Fitting an antibody to a helical patch on an SDR family oxidoreductase

How does an antibody hold a surface where small hydrophobic patches lie among charged side chains, amides and exposed backbone? It has to cover the nonpolar parts while giving buried polar groups hydrogen bonds to replace those they made with water. This is the problem posed by a largely helical site on an SDR family NAD(P)-dependent oxidoreductase from Pseudomonadota.

Target sequence: MRMNRLLNKVAIITGASSGIGRTTAKLFAQEGAEVVVAARREHELDLLVTEIVQAGGEAKAFTGDFS

Starting antibody Fv: VH: QVQLVQSGAEVKKPGASVKVSCKASGYTFLGYNINWVRQAPGQGLEWMGWINPRRGRTNYAQKVQGRVTMTADTSTSTAYMDLRSLRSDDTAVYYCARQGNNPFSPHAFGMDVWGQGTTVTVSS VL: DIVMTQTPLSLSVTPGQPASISCKSSQSFKYSGYSEFFYWYLQKPGQPPQLLIYEASNRASGVPDRFSGSGSGTDFTLKISRVEAEDVGIYYCMQFYQTSYTFGQGTKVEIK

Predicted starting complex, target first:
Amino acid sequence: MRMNRLLNKVAIITGASSGIGRTTAKLFAQEGAEVVVAARREHELDLLVTEIVQAGGEAKAFTGDFS
Amino acid sequence: QVQLVQSGAEVKKPGASVKVSCKASGYTFLGYNINWVRQAPGQGLEWMGWINPRRGRTNYAQKVQGRVTMTADTSTSTAYMDLRSLRSDDTAVYYCARQGNNPFSPHAFGMDVWGQGTTVTVSS
Amino acid sequence: DIVMTQTPLSLSVTPGQPASISCKSSQSFKYSGYSEFFYWYLQKPGQPPQLLIYEASNRASGVPDRFSGSGSGTDFTLKISRVEAEDVGIYYCMQFYQTSYTFGQGTKVEIK
């Protein structure tokens, strides 16, 4: 499979701590995107960032409670 | 057979630079990061960073940030580590090691194949 | 920064006897549904390191089943059920979190 369809793009993924959000973040990172992942639980986001970065991708986490 | 073969030993003076090569064979080069790990005489292992050869993306340890450049030549399946402004405490054996780079296969994130090591001696 | 502390730093073991090495991480990365990026390596005399255990408890290819890894969170253990002469070397734990790999300081295993 050819990757890099999103090279040099920034993708923002909310609800990234579970399910479809996690999978989308990993797929976008494989396609070359810098991925910004957002959810309420910091530890789960830190683990997702770890998976993406260890694979050679680029990701940052934003934990948010905007209440 | 999967293997990583490194360039030969180097003797350098303080302030010089060294470039170590790591040639990969027997596997799909783009499917793995190349990590660099060094070991000073009588000391433990110290991670220096990795390069993802697919995009040339790098990740460096803080201790060497600003002095190291890691590159990869996909046409020759060879990774390089260039360390500048050498000091005597850079004297070490430098290893390359492959690590899987598929985020859907984290079981392959161990450094499962290592090069033979390259001794770099920095002395006056 | 993560600190990985191995105990003991040195072991002298009679052949055929068990050995146990502890590694403690300064920070837990355990979370339900996620792999723990924790590894054990052996560096035999004059050789590069070799992977023994990945994801805390899985033996790498070709590693004899007398080696076992266990633990989670902050406390990890490598056990050798019956030490053989070929098991001599320095054992390192390693963990990856976010952007950092961190090795423990090593445990030297010798035959007495």

Every structure and every statement about binding here comes from computation, with no experimental measurement behind it. H: and L: mark the antibody's heavy and light chains, each numbered sequentially, and target residues have no prefix. Each trial is compared with the parent, the best design up to that point.

1. The mutations are N to Y at position H:52, R to K at H:57 and Y to I at L:31. Predicted binding is weaker. In the parent, H:N52 hydrogen-bonds to the backbone of target G56, H:R57 forms a salt bridge with E58, and L:Y31 bonds to E44 while lying against H43 and L47. The variant cannot be placed reliably, so its contacts are unknown. Isoleucine lacks tyrosine's hydroxyl, but any of these mutations could be responsible.

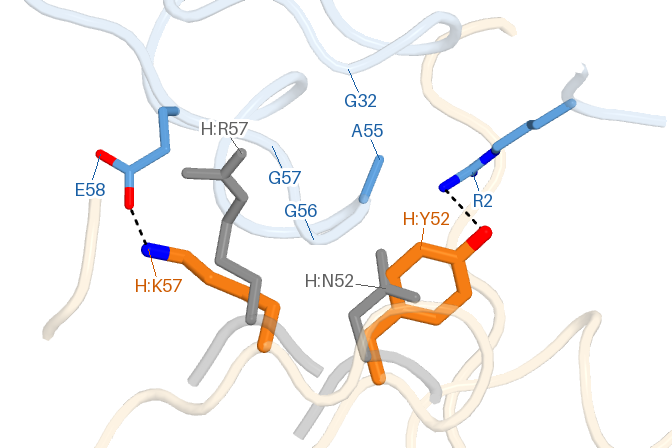
H:57 R to K and H:52 N to Y are shown with old side chains in gray, new ones in orange and target residues, including G56, G57 and E58, in blue. Each close-up shows one of several predicted models, with close polar atoms joined by dashes; the text goes by what most predictions agree on, which may be fewer bonds.

2. P to L at position H:103 comes with F to G at L:37 and Y to S at L:97. The rank is essentially unchanged, and the parent stays. In a shifted pose, H:L103 reaches target E51 and I52, and its backbone bonds to K26 and Q30; unlike proline, leucine has a backbone NH to offer. Meanwhile, L:37 lets go of T50 and E51, and L:97 of D46. Gains and losses may cancel.

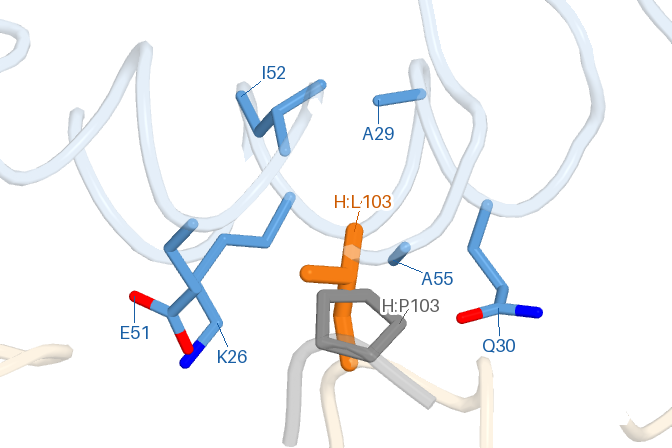
H:103 P to L is shown with target K26, Q30, E51, I52 and A55.

3. This trial combines N to D at position H:52, R to Q at H:55 and G to Q at H:100. It ranks far lower. In the parent, H:N52 and H:R55 of CDR-H2 bond to the target backbone at G56 and Q30, respectively, while H:G100 grazes Q54. Aspartate cannot donate a hydrogen bond as asparagine does, and glutamine needs more room than glycine, but without a trustworthy model these remain possibilities.

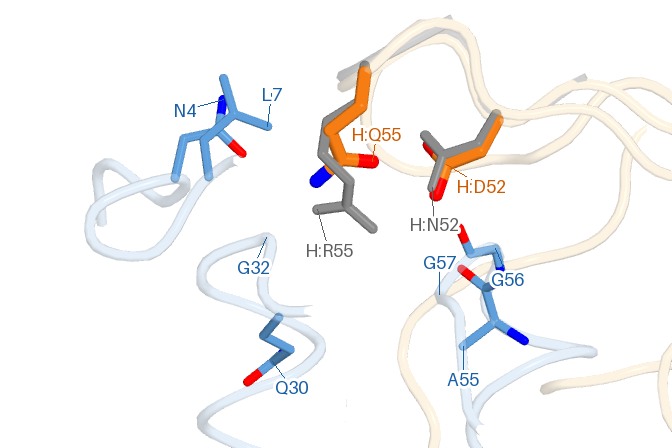
H:55 R to Q and H:52 N to D are overlaid on the parent's pose near target N4, Q30, G32 and G56.

4. The light chain takes F to Y at position L:29, Y to G at L:97 and Y to W at L:101. Predicted affinity decreases. The parent's CDR-L3 tyrosines combine packing with hydrogen bonding, L:Y97 at target D46 and L:Y101 at Q54, whereas L:F29 only brushes the target. The variant's placement is uncertain, and the cost cannot be assigned to one mutation.

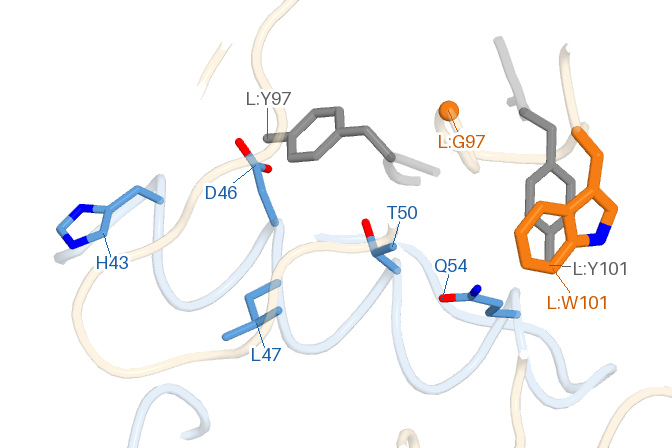
L:97 Y to G and L:101 Y to W appear beside target D46, T50 and Q54.

5. With N to K at position H:33 alone, predicted binding is much weaker. The parent's asparagine, in CDR-H1, hydrogen-bonds to the backbone of target Q54. No dependable arrangement emerges for lysine. A plausible reading is that a short, neutral amide fits here, where a long, charged side chain is hard to accommodate.

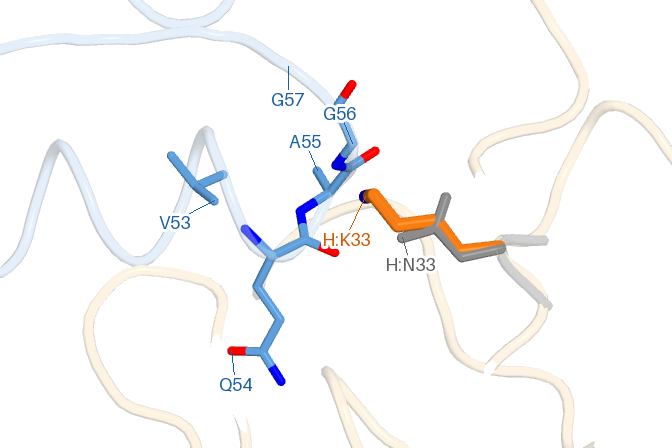
H:33 N to K is laid onto the parent's pose beside target Q54, A55 and G56.

6. The mutation is F to G at position L:96, in CDR-L3. The variant ranks higher and becomes the parent. Phenylalanine lies against target T50, V53 and Q54; glycine gives up that packing and bonds to Q54 through its backbone. The backbone of L:Q98 also gains a bond to Q54, H:F109 reaches E51 and H:R55 bonds to the A29 backbone, although L:Y31 loses its bond to E44. Removing the ring probably lets the loop's main chain meet the Q54 amide.

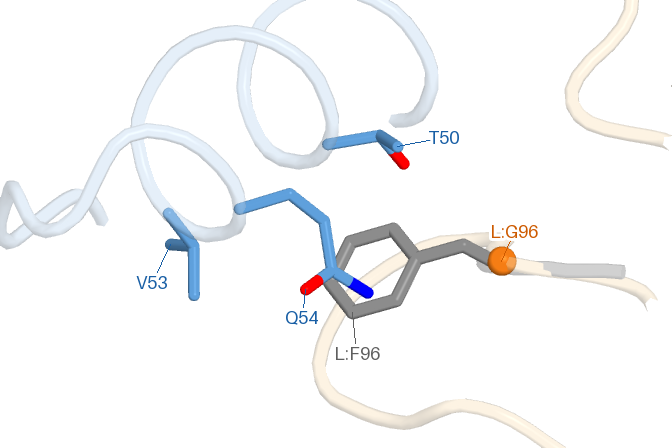
L:96 F to G is shown with target T50, V53 and Q54.

7. N to V at position H:101 is far inferior by the score. In the parent, this CDR-H3 asparagine rests against target A55, a contact that valine might seem able to supply. The variant has no reliable pose, and the contacts do not explain so large a drop. Valine's branching near the backbone may alter the loop's shape.

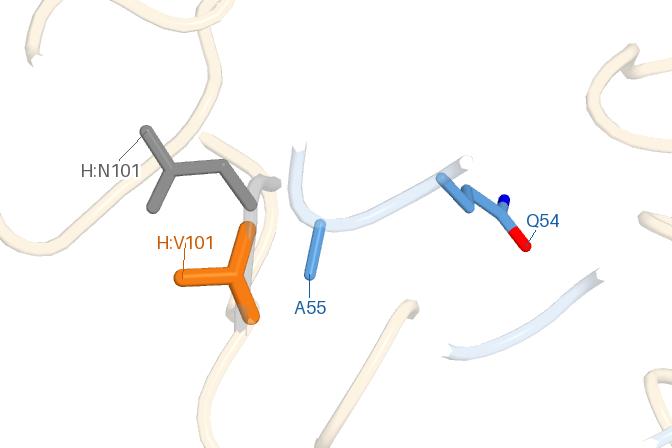
H:101 N to V appears next to target Q54 and A55.

8. CDR-L1 receives F to L at position L:29 and K to L at L:30. The pair ranks worse. Neither position holds a lasting contact with the target before or after, yet hydrogen bonds disappear elsewhere, between H:R55 and the target A29 backbone and between the L:S100 backbone and Q54. The effect appears indirect, perhaps through loop support or the lost positive charge.

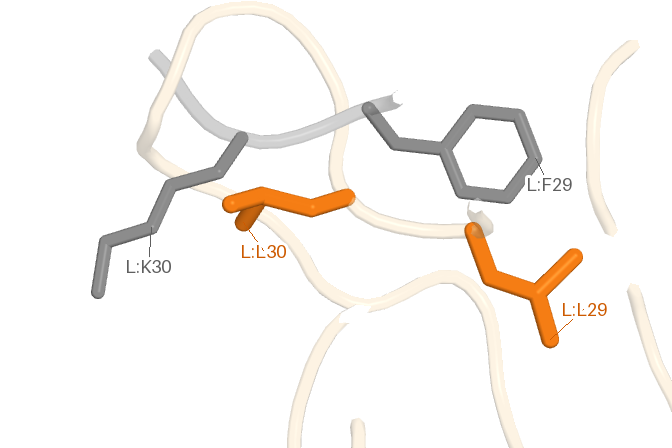
L:30 K to L and L:29 F to L are shown with no target residue near enough to draw.

9. N to F at position H:102 joins P to L at H:103 and F to Y at L:29. Predicted affinity falls. Phenylalanine cannot keep the hydrogen bond from H:N102 to target Q30, H:L103 packs against Q30 alone, and L:Y29 merely skims L47. The pose moves, giving H:R55 a salt bridge with E58 but separating H:N33 from the Q54 backbone. The same leucine reaches further in trial 2, so its contacts seem to depend on context.

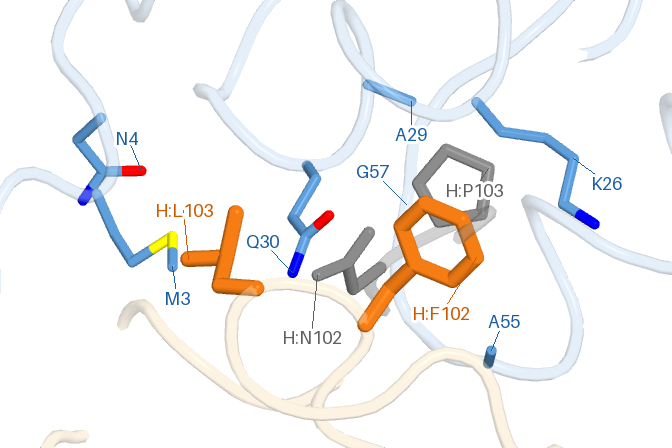
H:103 P to L and H:102 N to F are shown near target K26, Q30 and A55, with the parent laid onto the new pose.

10. R to N at position H:55 is paired with G to S at L:33. Predicted binding is stronger, and both are carried forward. Arginine's bonds to target N4 and the backbone of A29 and Q30 give way to glancing contacts. However, the H:R54 backbone now bonds to N4, and H:N52 moves its bond from the backbone of A55 to that of G56. L:G96 loses its bond to Q54, and L:33 has no stable contact in either form. CDR-H2 may settle better, though the mutations cannot be credited separately.

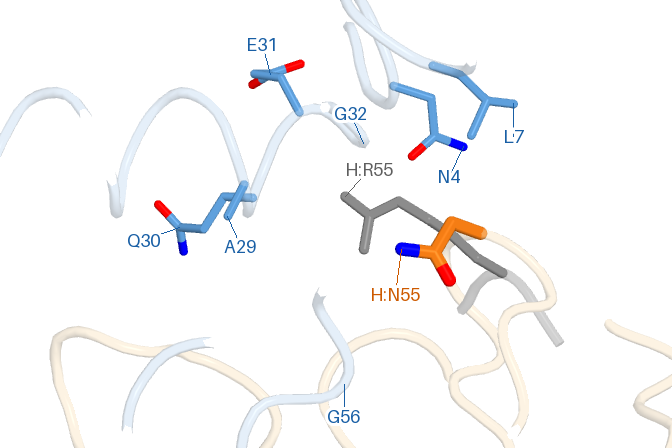
H:55 R to N is shown among target N4, L7, A29, Q30 and G56.

11. With N to T at position H:55 and N to S at H:102, the design ranks far worse. Threonine touches the target as lightly as asparagine does at H:55. The clearer change is at H:102, where the shorter serine loses the hydrogen bond to target Q30. That loss is a likely contributor, though it is not isolated here, and it comes alongside a new bond from H:R54 to the Q30 backbone.

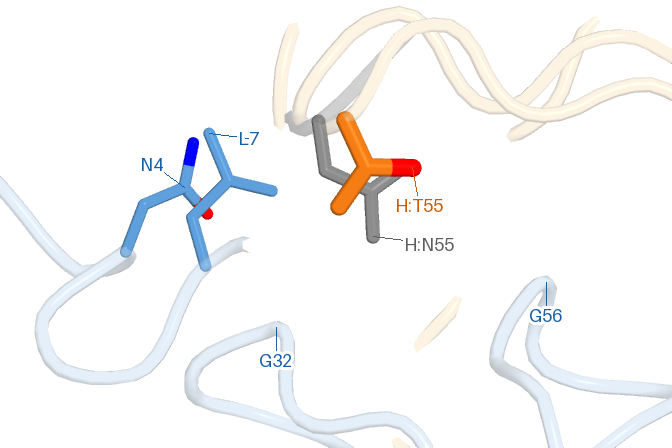
H:55 N to T appears with target N4, L7, G32 and G56.

12. Q to T at position L:98 leaves predicted affinity about level, so the parent is kept. Threonine loses glutamine's bond to target D46 and the backbone bond to T50, but retains the one to Q54. The L:G96 backbone also regains Q54 as L:S100 releases it. The loop seems able to redistribute its hydrogen bonds at little cost.

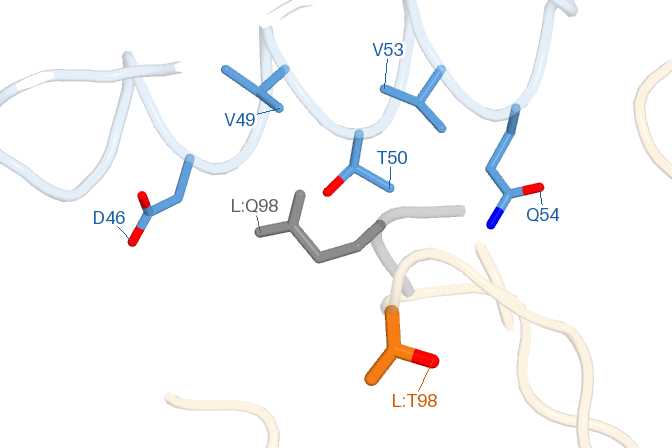
L:98 Q to T is shown beside target D46, T50 and Q54.

13. The mutations are P to E at position H:103 and S to W at L:33. Predicted affinity decreases sharply. The parent's proline sits against target K26, Q30 and A55, while the serine has no persistent contact. The variant's pose is unresolved. Glutamate could loosen CDR-H3 or bring negative charge near target E51, and tryptophan could crowd CDR-L1.

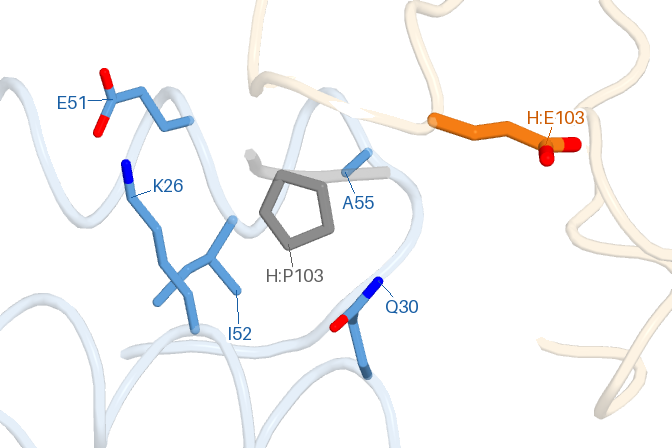
H:103 P to E is overlaid on the parent's pose near target K26, Q30, E51 and A55.

14. N to L at position H:33 accompanies R to N at H:54 and F to N at L:37. The combination is greatly inferior by the score. Leucine trades the bond to the target Q54 backbone for packing against A55 and G56. H:N54 bonds to N4 but leaves M3, and L:N37 loses the ring's contact with L47, T50 and E51. Losing both a polar anchor and aromatic cover probably outweighs the new contacts.

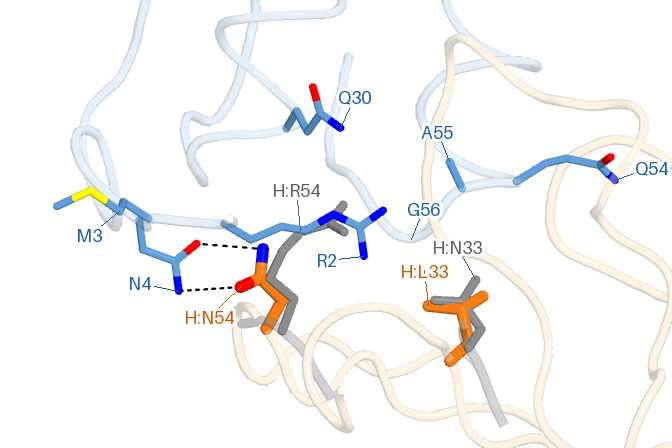
H:54 R to N and H:33 N to L are shown with target M3, N4, Q54, A55 and G56.

15. G to M at position H:100 ranks lower. Neither residue makes more than slight contact with the target, but with methionine, H:N33 and H:Q99 lose their bonds to the target Q54 backbone and H:F109 leaves E51. Glycine's small size or flexibility probably helps these neighbors sit in place.

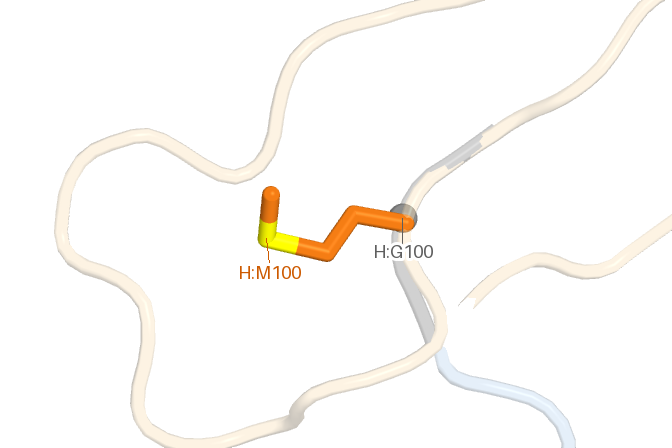
H:100 G to M is shown without target residues, as none lies close enough.

16. CDR-L3 takes Q to H at position L:98, T to F at L:99 and Y to T at L:101. The variant is superior by the score, and all three are kept. Histidine preserves glutamine's hydrogen bonds and adds packing against target D46, V49 and T50. Phenylalanine rests on V53, as threonine does in the parent. L:T101 gives up tyrosine's bond to Q54, and H:N101 leaves A55. Broader coverage of the helix may more than repay those losses, although no mutation is tested alone.

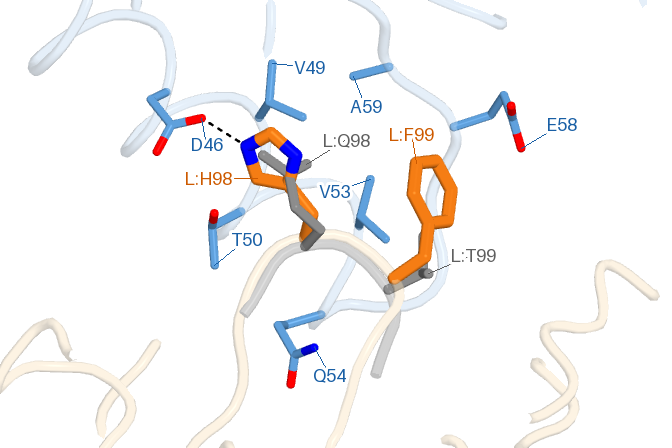
L:98 Q to H and L:99 T to F appear with target D46, V49, T50, V53 and Q54.

The best design is that of trial 16, which carries H:N55, L:S33, L:G96, L:H98, L:F99 and L:T101. It ranks far better than the start, and its interface is predicted with moderate confidence.

Final sequence: VH: QVQLVQSGAEVKKPGASVKVSCKASGYTFLGYNINWVRQAPGQGLEWMGWINPRNGRTNYAQKVQGRVTMTADTSTSTAYMDLRSLRSDDTAVYYCARQGNNPFSPHAFGMDVWGQGTTVTVSS VL: DIVMTQTPLSLSVTPGQPASISCKSSQSFKYSSYSEFFYWYLQKPGQPPQLLIYEASNRASGVPDRFSGSGSGTDFTLKISRVEAEDVGIYYCMQGYHFSTTFGQGTKVEIK

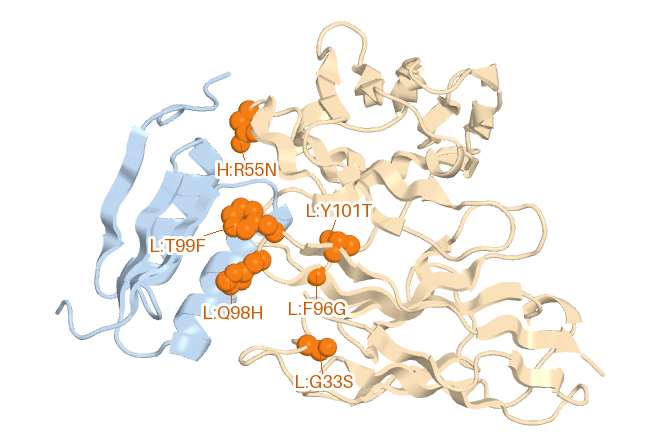
The whole final complex is shown with the target in pale blue, the binder in pale orange and side chains that differ from the start as orange spheres.

Against this target, the predictions favor surrounding Q54 with hydrogen bonds. The amides of H:N33 and H:Q99 meet its backbone, while the CDR-L3 main chain meets its side chain, with glycine preferred to phenylalanine at L:96. Short, neutral amides also appear to suit H:52, against the target G56 backbone, and H:102, against Q30.

Around these bonds, the favored design lays rings on the helices: H:P103 and H:F104 near target K26, H:F109 and L:F37 around E51, and H:W50 and L:F99 on V53. The polar rings of L:Y97 and L:H98 both pack against and bond to D46. The predictions argue most directly against lysine at H:33, valine at H:101 and methionine at H:100. Combined mutations also suggest caution in replacing H:N52 or H:N102, or in treating residues without direct contacts, such as L:F29 and L:K30, as free to change.